Designing a minibinder for an Oligoflexus response regulator

The target is a response regulator from Oligoflexus, or possibly one domain of it.

Target sequence: MIASLPYKVAILDDDHFHRKVLERFCERFPWVKPYSFEAPKEALEVIRFERIPIVLVDIHMPGMFGDDVLRHCMALKQGIQAYVITGAENMVIADRCFDLGARIVIRKPVTQEAIEEALMDARVHLDRCNETIKKFARRKMEA

Starting 71-residue minibinder: QRPLTEEEFEILLQAYIIAEEAKYPDRGGFYNVPAELIEQTIEKAEKITDEELREEILEALYKVQRKQRAR

Co-folded model of the target and the binder:
């Protein structure tokens, strides 16, 4: 299986209160296990080692812009489902995030509905991947 | 950590919206959060029994209130 329930979610945001809010939004979904990070380098190491399949990243963080974090996440080649959170209405930034592989770009202030949409988008994809692997395993046993 | 009650979540959400609205004073004319709304949210948050949750919410609200009073 590519990933197993509960699905791990990395939350990258340098604002302490905002990180707590995002954790609480994610915790309303029992199939999600959130991990939050202020520092991008620590986040990338944990994402790689723990094989975290879902990433919520704030694009404007000190030390490393969120699109750099997004690029590094995608370079891991781990099938990461990435979602970007931004305080800016900037189509150039959003377009770049989509080019780098972000699936949804969420404008601040983040709503419960927007988080649900992103998490469900990730779940549908991950569930499909797991189902496909199960079908391949069953076919090999029957052959 | 435990799931929030619906009331706790509503208070947290209101505080989050206040804090985000205050960060962007040049957004469209909706940026000045009414002082009464901040005060009402503080009053609700003060009743939260979970000390850690209460302090996180109040700190965020007091920060907005101080900034608003300075301007």
């Amino acid at each position: 299986m590519i990933a197993s329930l509960p699905y791990k979610v990395a939350i990258l945001d340098d604002d302490h209160f905002h990180r707590k809010v995002l954790e609480r939004f994610c915790e309303r979904f029992p199939w999600v296990k959130p991990y939050s990070f202020e520092a991008p380098k620590e986040a990338l190491e944990v994402i790689r080692f723990e094989r975290i399949p879902i990433v919520l990243v704030d694009i404007h963080m000190p030390g490393m812009f969120g699109d750099d974090v997004l690029r590094h996440c995608m370079a891991l080649k781990q099938g990461i489902q990435a979602y970007v959170i931004t305080g800016a209405e900037n189509m150039v930034i959003a377009d770049r995030c989509f080019d780098l592989g972000a699936r949804i770009v969420i404008r601040k202030p983040v709503t419960q509905e927007a988080i649900e949409e992103a998490l469900m988008d990730a779940r549908v994809h991950l569930d499909r991947c797991n189902e496909t692997i199960k079908k391949f395993a069953r076919r090999k046993m029957e052959a | 950590q435990r799931p929030l009650t619906e009331e706790e979540f509503e208070i947290l959400l209101q505080a989050y919206i206040i804090a985000e609205e205050a960060k962007y004073p040049d957004r469209g004319g909706f940026y000045n959060v009414p002082a009464e709304l901040i005060e009402q949210t503080i009053e609700k948050a003060e009743k939260i029994t979970d000390e850690e949750l209460r302090e996180e919410i109040l700190e965020a609200l007091y920060k907005v209130q101080r900034k608003q009073r300075a301007r």

The target's site is mostly helical. It combines nonpolar Phe17, Val21 and Phe25 with His16, His18 and the basic Lys20, Arg24 and Arg28, beside a loop carrying Pro109 and Val110. All structures and outcomes here are computed predictions, with no measurements behind them. Each mutant carries two binder substitutions and is compared with the working design, the best so far.

Does the A15G, Y16L mutant gain or lose affinity relative to the starting design?

Result: It loses a great deal of predicted affinity. Binder Tyr16, in helix 1, nestles against target His18, Val21, Pro109 and Val110, hydrogen bonding to His18 and the Val110 backbone. Leucine cannot make those bonds, and no reliable complex emerges. Glycine may also loosen the helix where binder Ala15 grazes target Phe17.

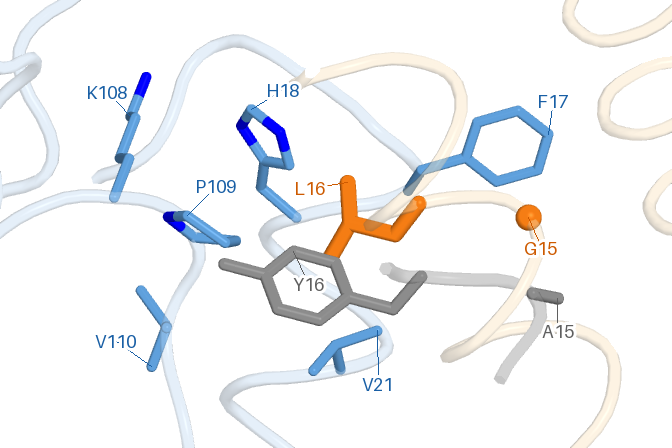
Y16L and A15G, old side chains gray and new orange, with target residues including Phe17, His18 and Val110 in blue. These views use one predicted model apiece and draw its polar contacts as dashes; the discussion ignores those that don't recur across predictions.

How do E43R and K44Q affect complex formation?

Result: They are predicted to leave it about the same. Both positions lie in binder helix 2 and make no lasting target contact before or after. The pair is not kept.

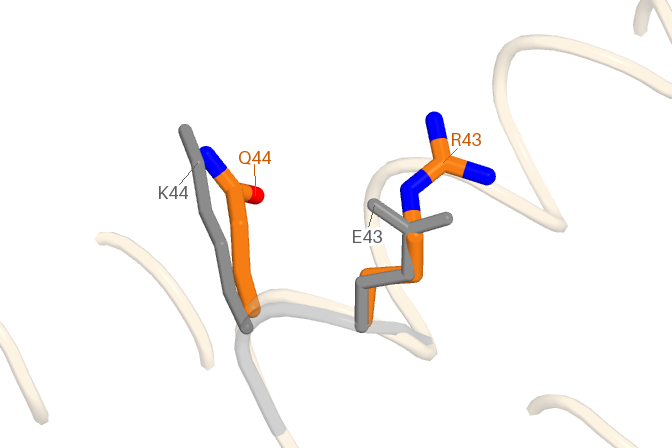
E43R and K44Q, with no target residue close enough to draw.

Does the Q1S, L13K mutant improve on the working design?

Result: Yes, predicted binding improves, and both substitutions are kept. At the binder's tip, Gln1 hydrogen bonds to target Glu27, whereas serine bonds to both Arg24 and Glu27. Binder Lys13 rests on target Phe25 as leucine does, presumably through its hydrocarbon stem, and binder Ile17 now meets target Pro109. Either substitution could be responsible.

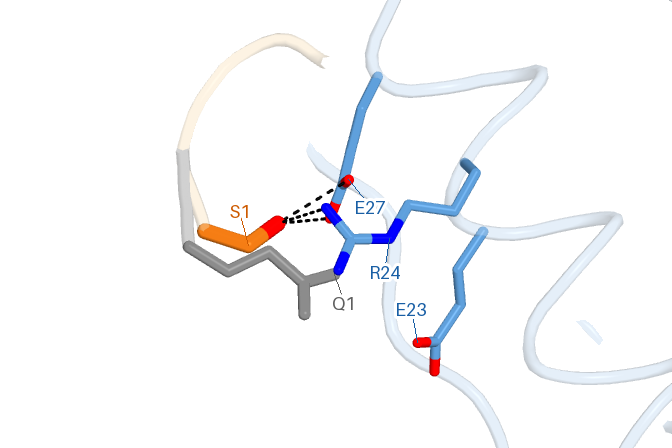
Q1S with target Glu23, Arg24 and Glu27.

Does the L4W, F9T mutant retain less affinity than the working design?

Result: Yes, it is predicted to retain far less. Binder Phe9, in helix 1, lies against target Phe25, Arg28 and Gln112, while binder loop residue Leu4 leans on target Arg24. The mutant cannot be placed reliably. Threonine probably covers too little surface, and tryptophan may fit poorly in leucine's place.

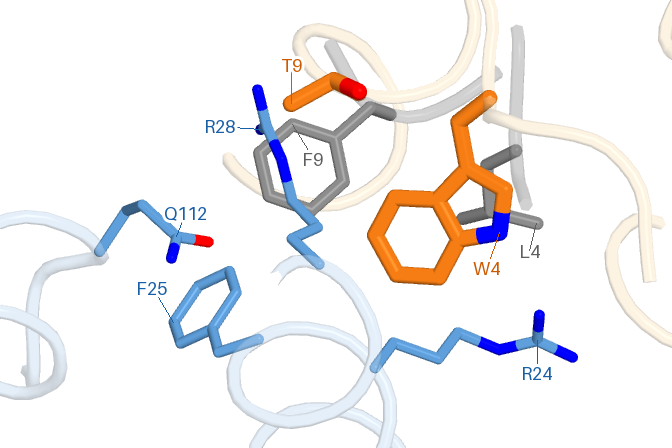
F9T and L4W with target Arg24, Phe25, Arg28 and Gln112.

Is the E20D, I57F mutant a stronger binder?

Result: No, it is predicted to be much weaker, with no dependable bound arrangement. Binder Glu20, in helix 1, sits against target Pro109, and binder Ile57, in helix 3, only brushes target Phe17. A shorter acid or a bulkier ring could upset that fit.

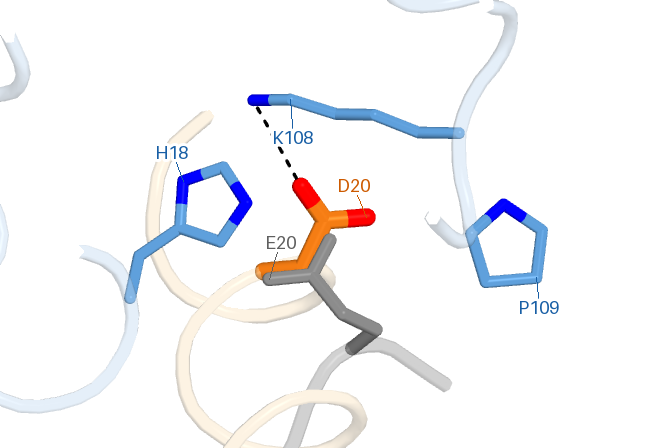
E20D with target His18, Lys108 and Pro109.

Is affinity gained or lost with L58E and Y62R?

Result: Neither, as computed affinity is about level. These helix 3 positions have no steady hold on the target in either form. Elsewhere, new contacts include a salt bridge from binder Asp50 to target Arg24, while binder Leu12 leaves target Val21. The working design stays.

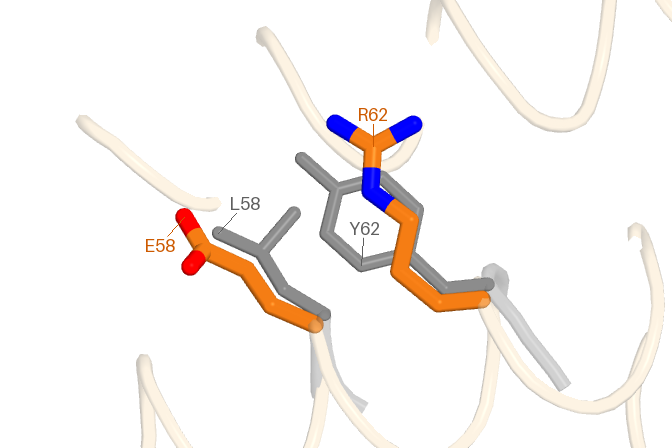
L58E and Y62R, with no target residue within drawing range.

What do E6I and L53D do to complex formation?

Result: It is predicted to be strongly disfavoured. Isoleucine removes the salt bridge between binder Glu6, in helix 1, and target Arg28. Binder Asp53, in helix 3, bridges to target Lys20 and Arg24, where leucine only skims Arg24. The new bridges apparently cannot offset the loss of the glutamate, the leucine or both.

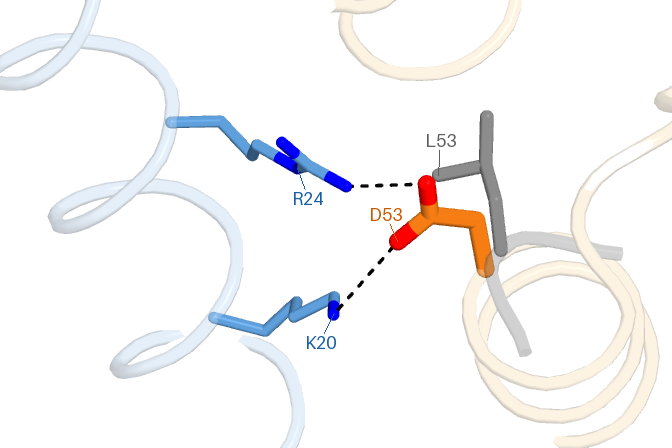
L53D with target Lys20 and Arg24.

Does binding improve with L4Q and E20D?

Result: No, modelled binding declines sharply. Binder Leu4's packing against target Arg24 gives way to glutamine's faint contact with Arg24 and Arg28. Binder Asp20 still reaches target Pro109, which points toward the lost leucine, although both mutants carrying E20D fare badly.

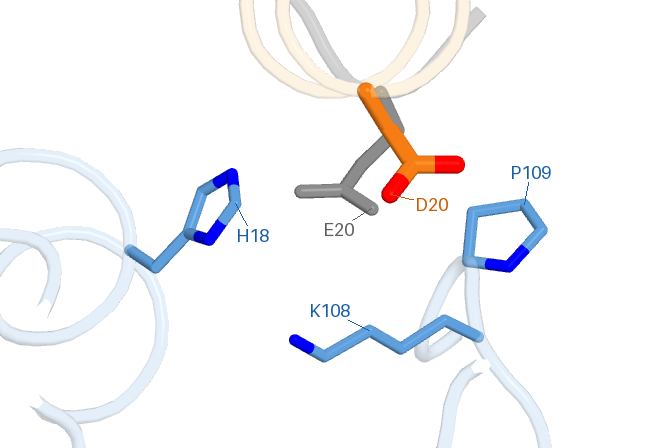
E20D beside target His18, Lys108 and Pro109.

Does the S1P, V33T mutant hold less affinity?

Result: Yes, it is expected to hold less. Proline lacks the hydroxyl of binder Ser1, and the hydrogen bonds to target Arg24 and Glu27 disappear. Binder loop position 33 has no stable target contact either way, so the tip is the likelier cause.

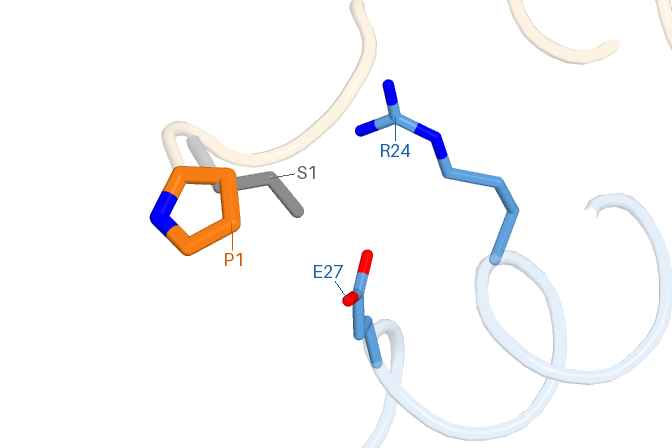
S1P with target Arg24 and Glu27.

Do L4V and E56K make a stronger binder?

Result: No, the prediction is a far weaker one, without a convincing complex. Binder Glu56, in helix 3, touches and hydrogen bonds to target His16. Lysine puts positive charge near target Lys20, which may repel it, while valine shortens the binder side chain resting on target Arg24.

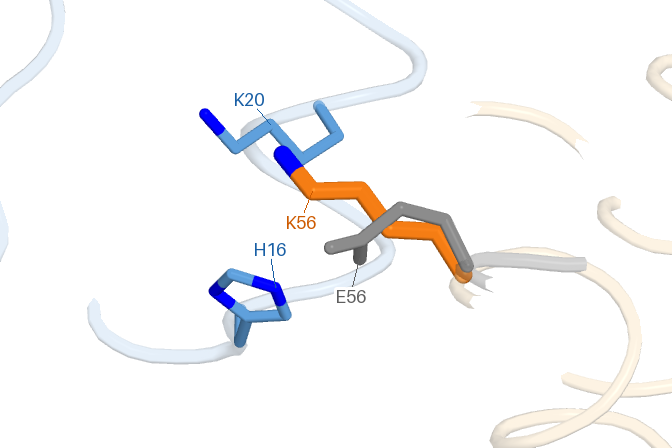
E56K overlaid on the working design's pose, with target His16 and Lys20.

Does the L4R, E6Y mutant lose or gain affinity?

Result: Its computed affinity falls steeply. Binder position 4 lets go of target Arg24, and position 6 loses its bridge to target Arg28. Binder Leu53 and Glu56 pick up contacts with target Arg24, but adding a base and removing an acid probably suits this positive patch poorly.

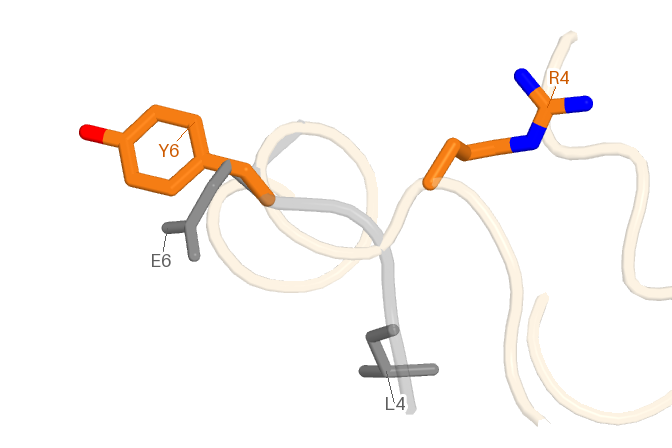
L4R and E6Y, the old binder overlaid on the new pose, with no target residue close enough to draw.

How does complex formation respond to Y16T and E56R?

Result: It is predicted to be heavily disfavoured, and no trustworthy placement is found. Threonine is probably too short to span target His18 and Val110 as binder Tyr16 does. Arginine replaces the binder acid that bonds to target His16, so both may contribute.

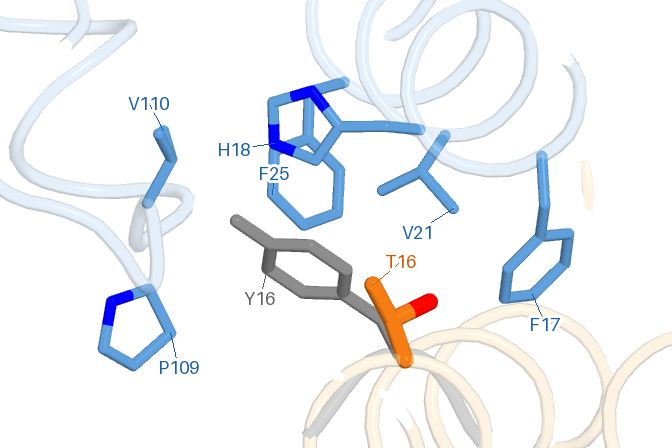
Y16T overlaid on the working design's pose, with target residues including His18, Val21, Pro109 and Val110.

Is binding improved in the G29P, E56D mutant?

Result: Yes, modelled binding improves, and this becomes the working design. Binder Asp56 keeps the hydrogen bond to target His16 without glutamate's packing. Binder Pro29, like glycine, makes no persistent target contact but may stiffen its loop. Binder Lys23 also moves away from the like charge of target Lys108. The two substitutions' effects cannot be separated.

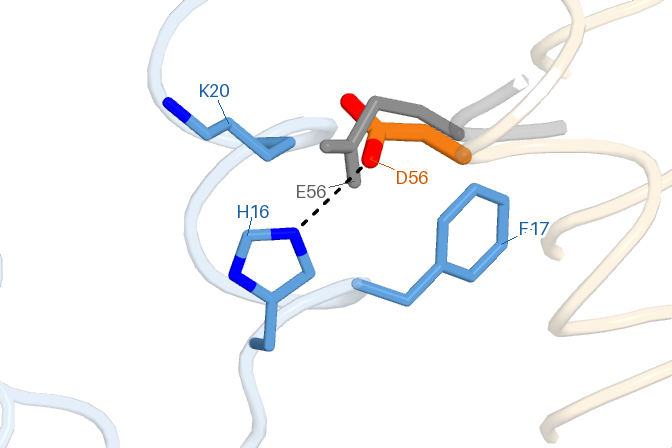
E56D with target His16, Phe17 and Lys20.

Is less affinity retained with Y16L and I57R?

Result: Yes, far less is predicted, with no credible bound structure. Leucine gives up binder Tyr16's ring and its bond to the target's Val110 backbone. Arginine at binder position 57 also introduces charge where isoleucine lightly touches the target's nonpolar Phe17, a possible second cost.

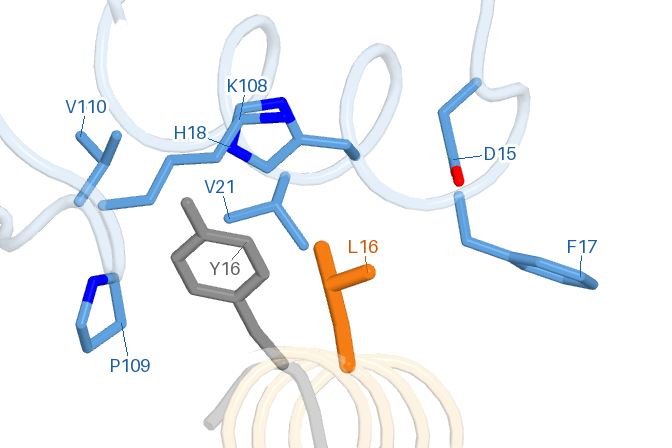
Y16L with target residues including His18, Val21, Pro109 and Val110.

Does the K13L, D56E mutant bind more strongly?

Result: No, it is predicted to bind more weakly. Both substitutions restore starting residues. Binder Leu13 still meets target Phe25, and binder Glu56 keeps its bond to target His16 while adding packing against His16 and Lys20. The contacts do not explain the decline.

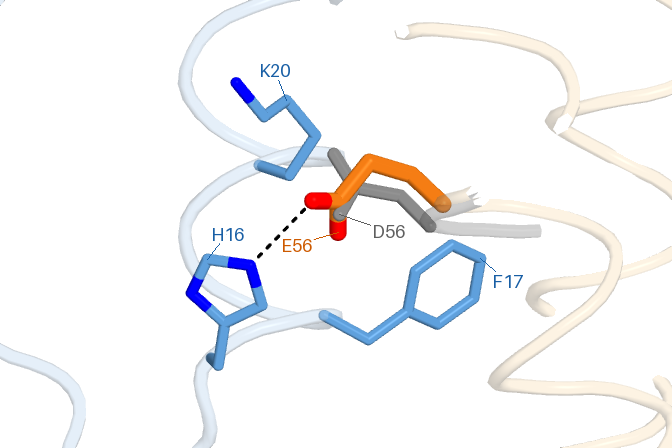
D56E with target His16, Phe17 and Lys20.

Do I17L and Y24K bring a gain or a loss of affinity?

Result: They bring a predicted gain and are carried forward. Binder Leu17, in helix 1, lies against target Pro109 as isoleucine does. In the following binder loop, Lys24 drops tyrosine's marginal contact with target Gly87 and Lys108, and binder Lys23 again nears target Lys108. Leucine may fit better, but the contacts give no clear reason.

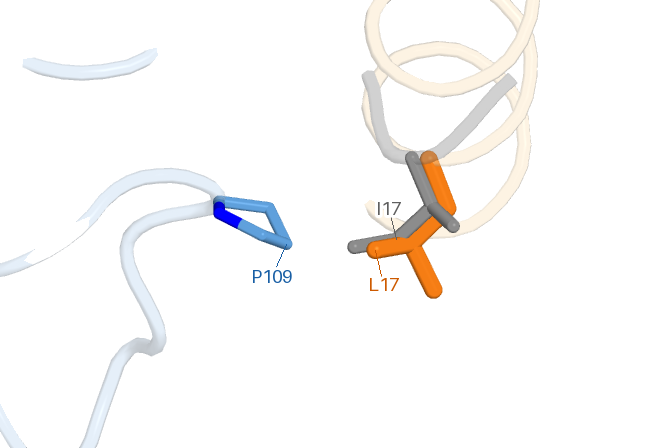
I17L with target Pro109.

What is the effect of E6K and E20S on complex formation?

Result: It is predicted to be greatly disfavoured. Binder Lys6 reverses the charge that pairs with target Arg28, and the salt bridge vanishes. Binder Ser20 scarcely reaches target Pro109, where glutamate packs. Both losses plausibly matter.

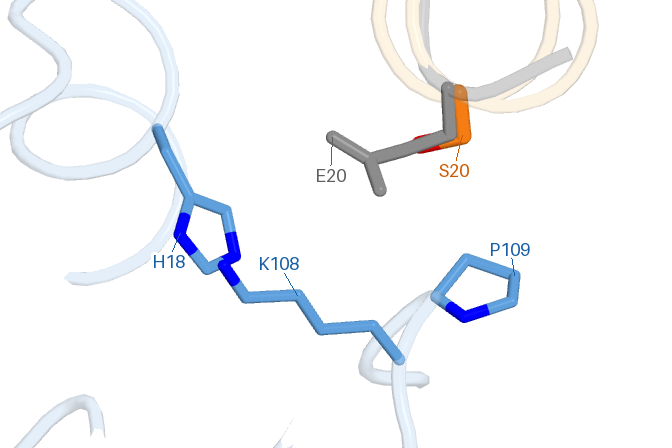
E20S with target His18, Lys108 and Pro109.

The best design overall carries Q1S, L13K, I17L, Y24K, G29P and E56D, and is predicted to bind far better than the start, with a confidently modelled interface.

Final sequence: SRPLTEEEFEILKQAYLIAEEAKKPDRGPFYNVPAELIEQTIEKAEKITDEELREDILEALYKVQRKQRAR

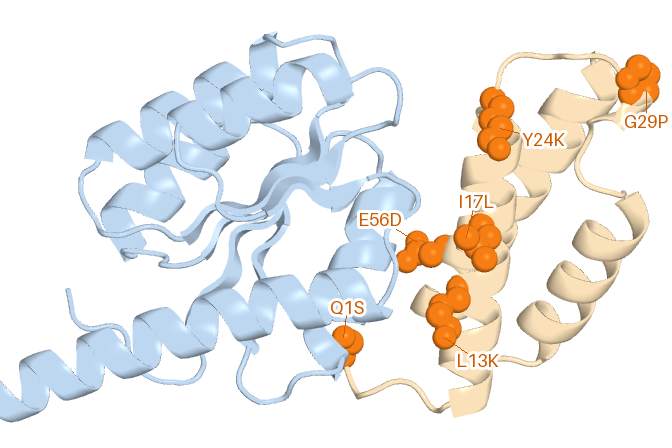
The whole final complex, target pale blue and binder pale orange, with side chains that differ from the start as orange spheres.

The predictions favor a binder whose helix 1 covers the target's nonpolar patch: aromatic Phe9 against target Phe25, Leu12 against target Phe17 and Val21, and Tyr16 packing and hydrogen bonding at target His18 and Val110. Binder Leu17 and a full-length Glu20 cover target Pro109. Around this core, they favor binder Leu4 against target Arg24, acidic Glu6 opposite target Arg28, and an acid at binder position 56 for target His16, best as aspartate together with binder Lys13.

Because substitutions come in pairs, each preference is an inference. Even so, the predictions consistently favor leaving binder Leu4, Glu6 and Tyr16 in place, and avoiding smaller side chains at binder positions 9 and 20 or a positive charge at 56.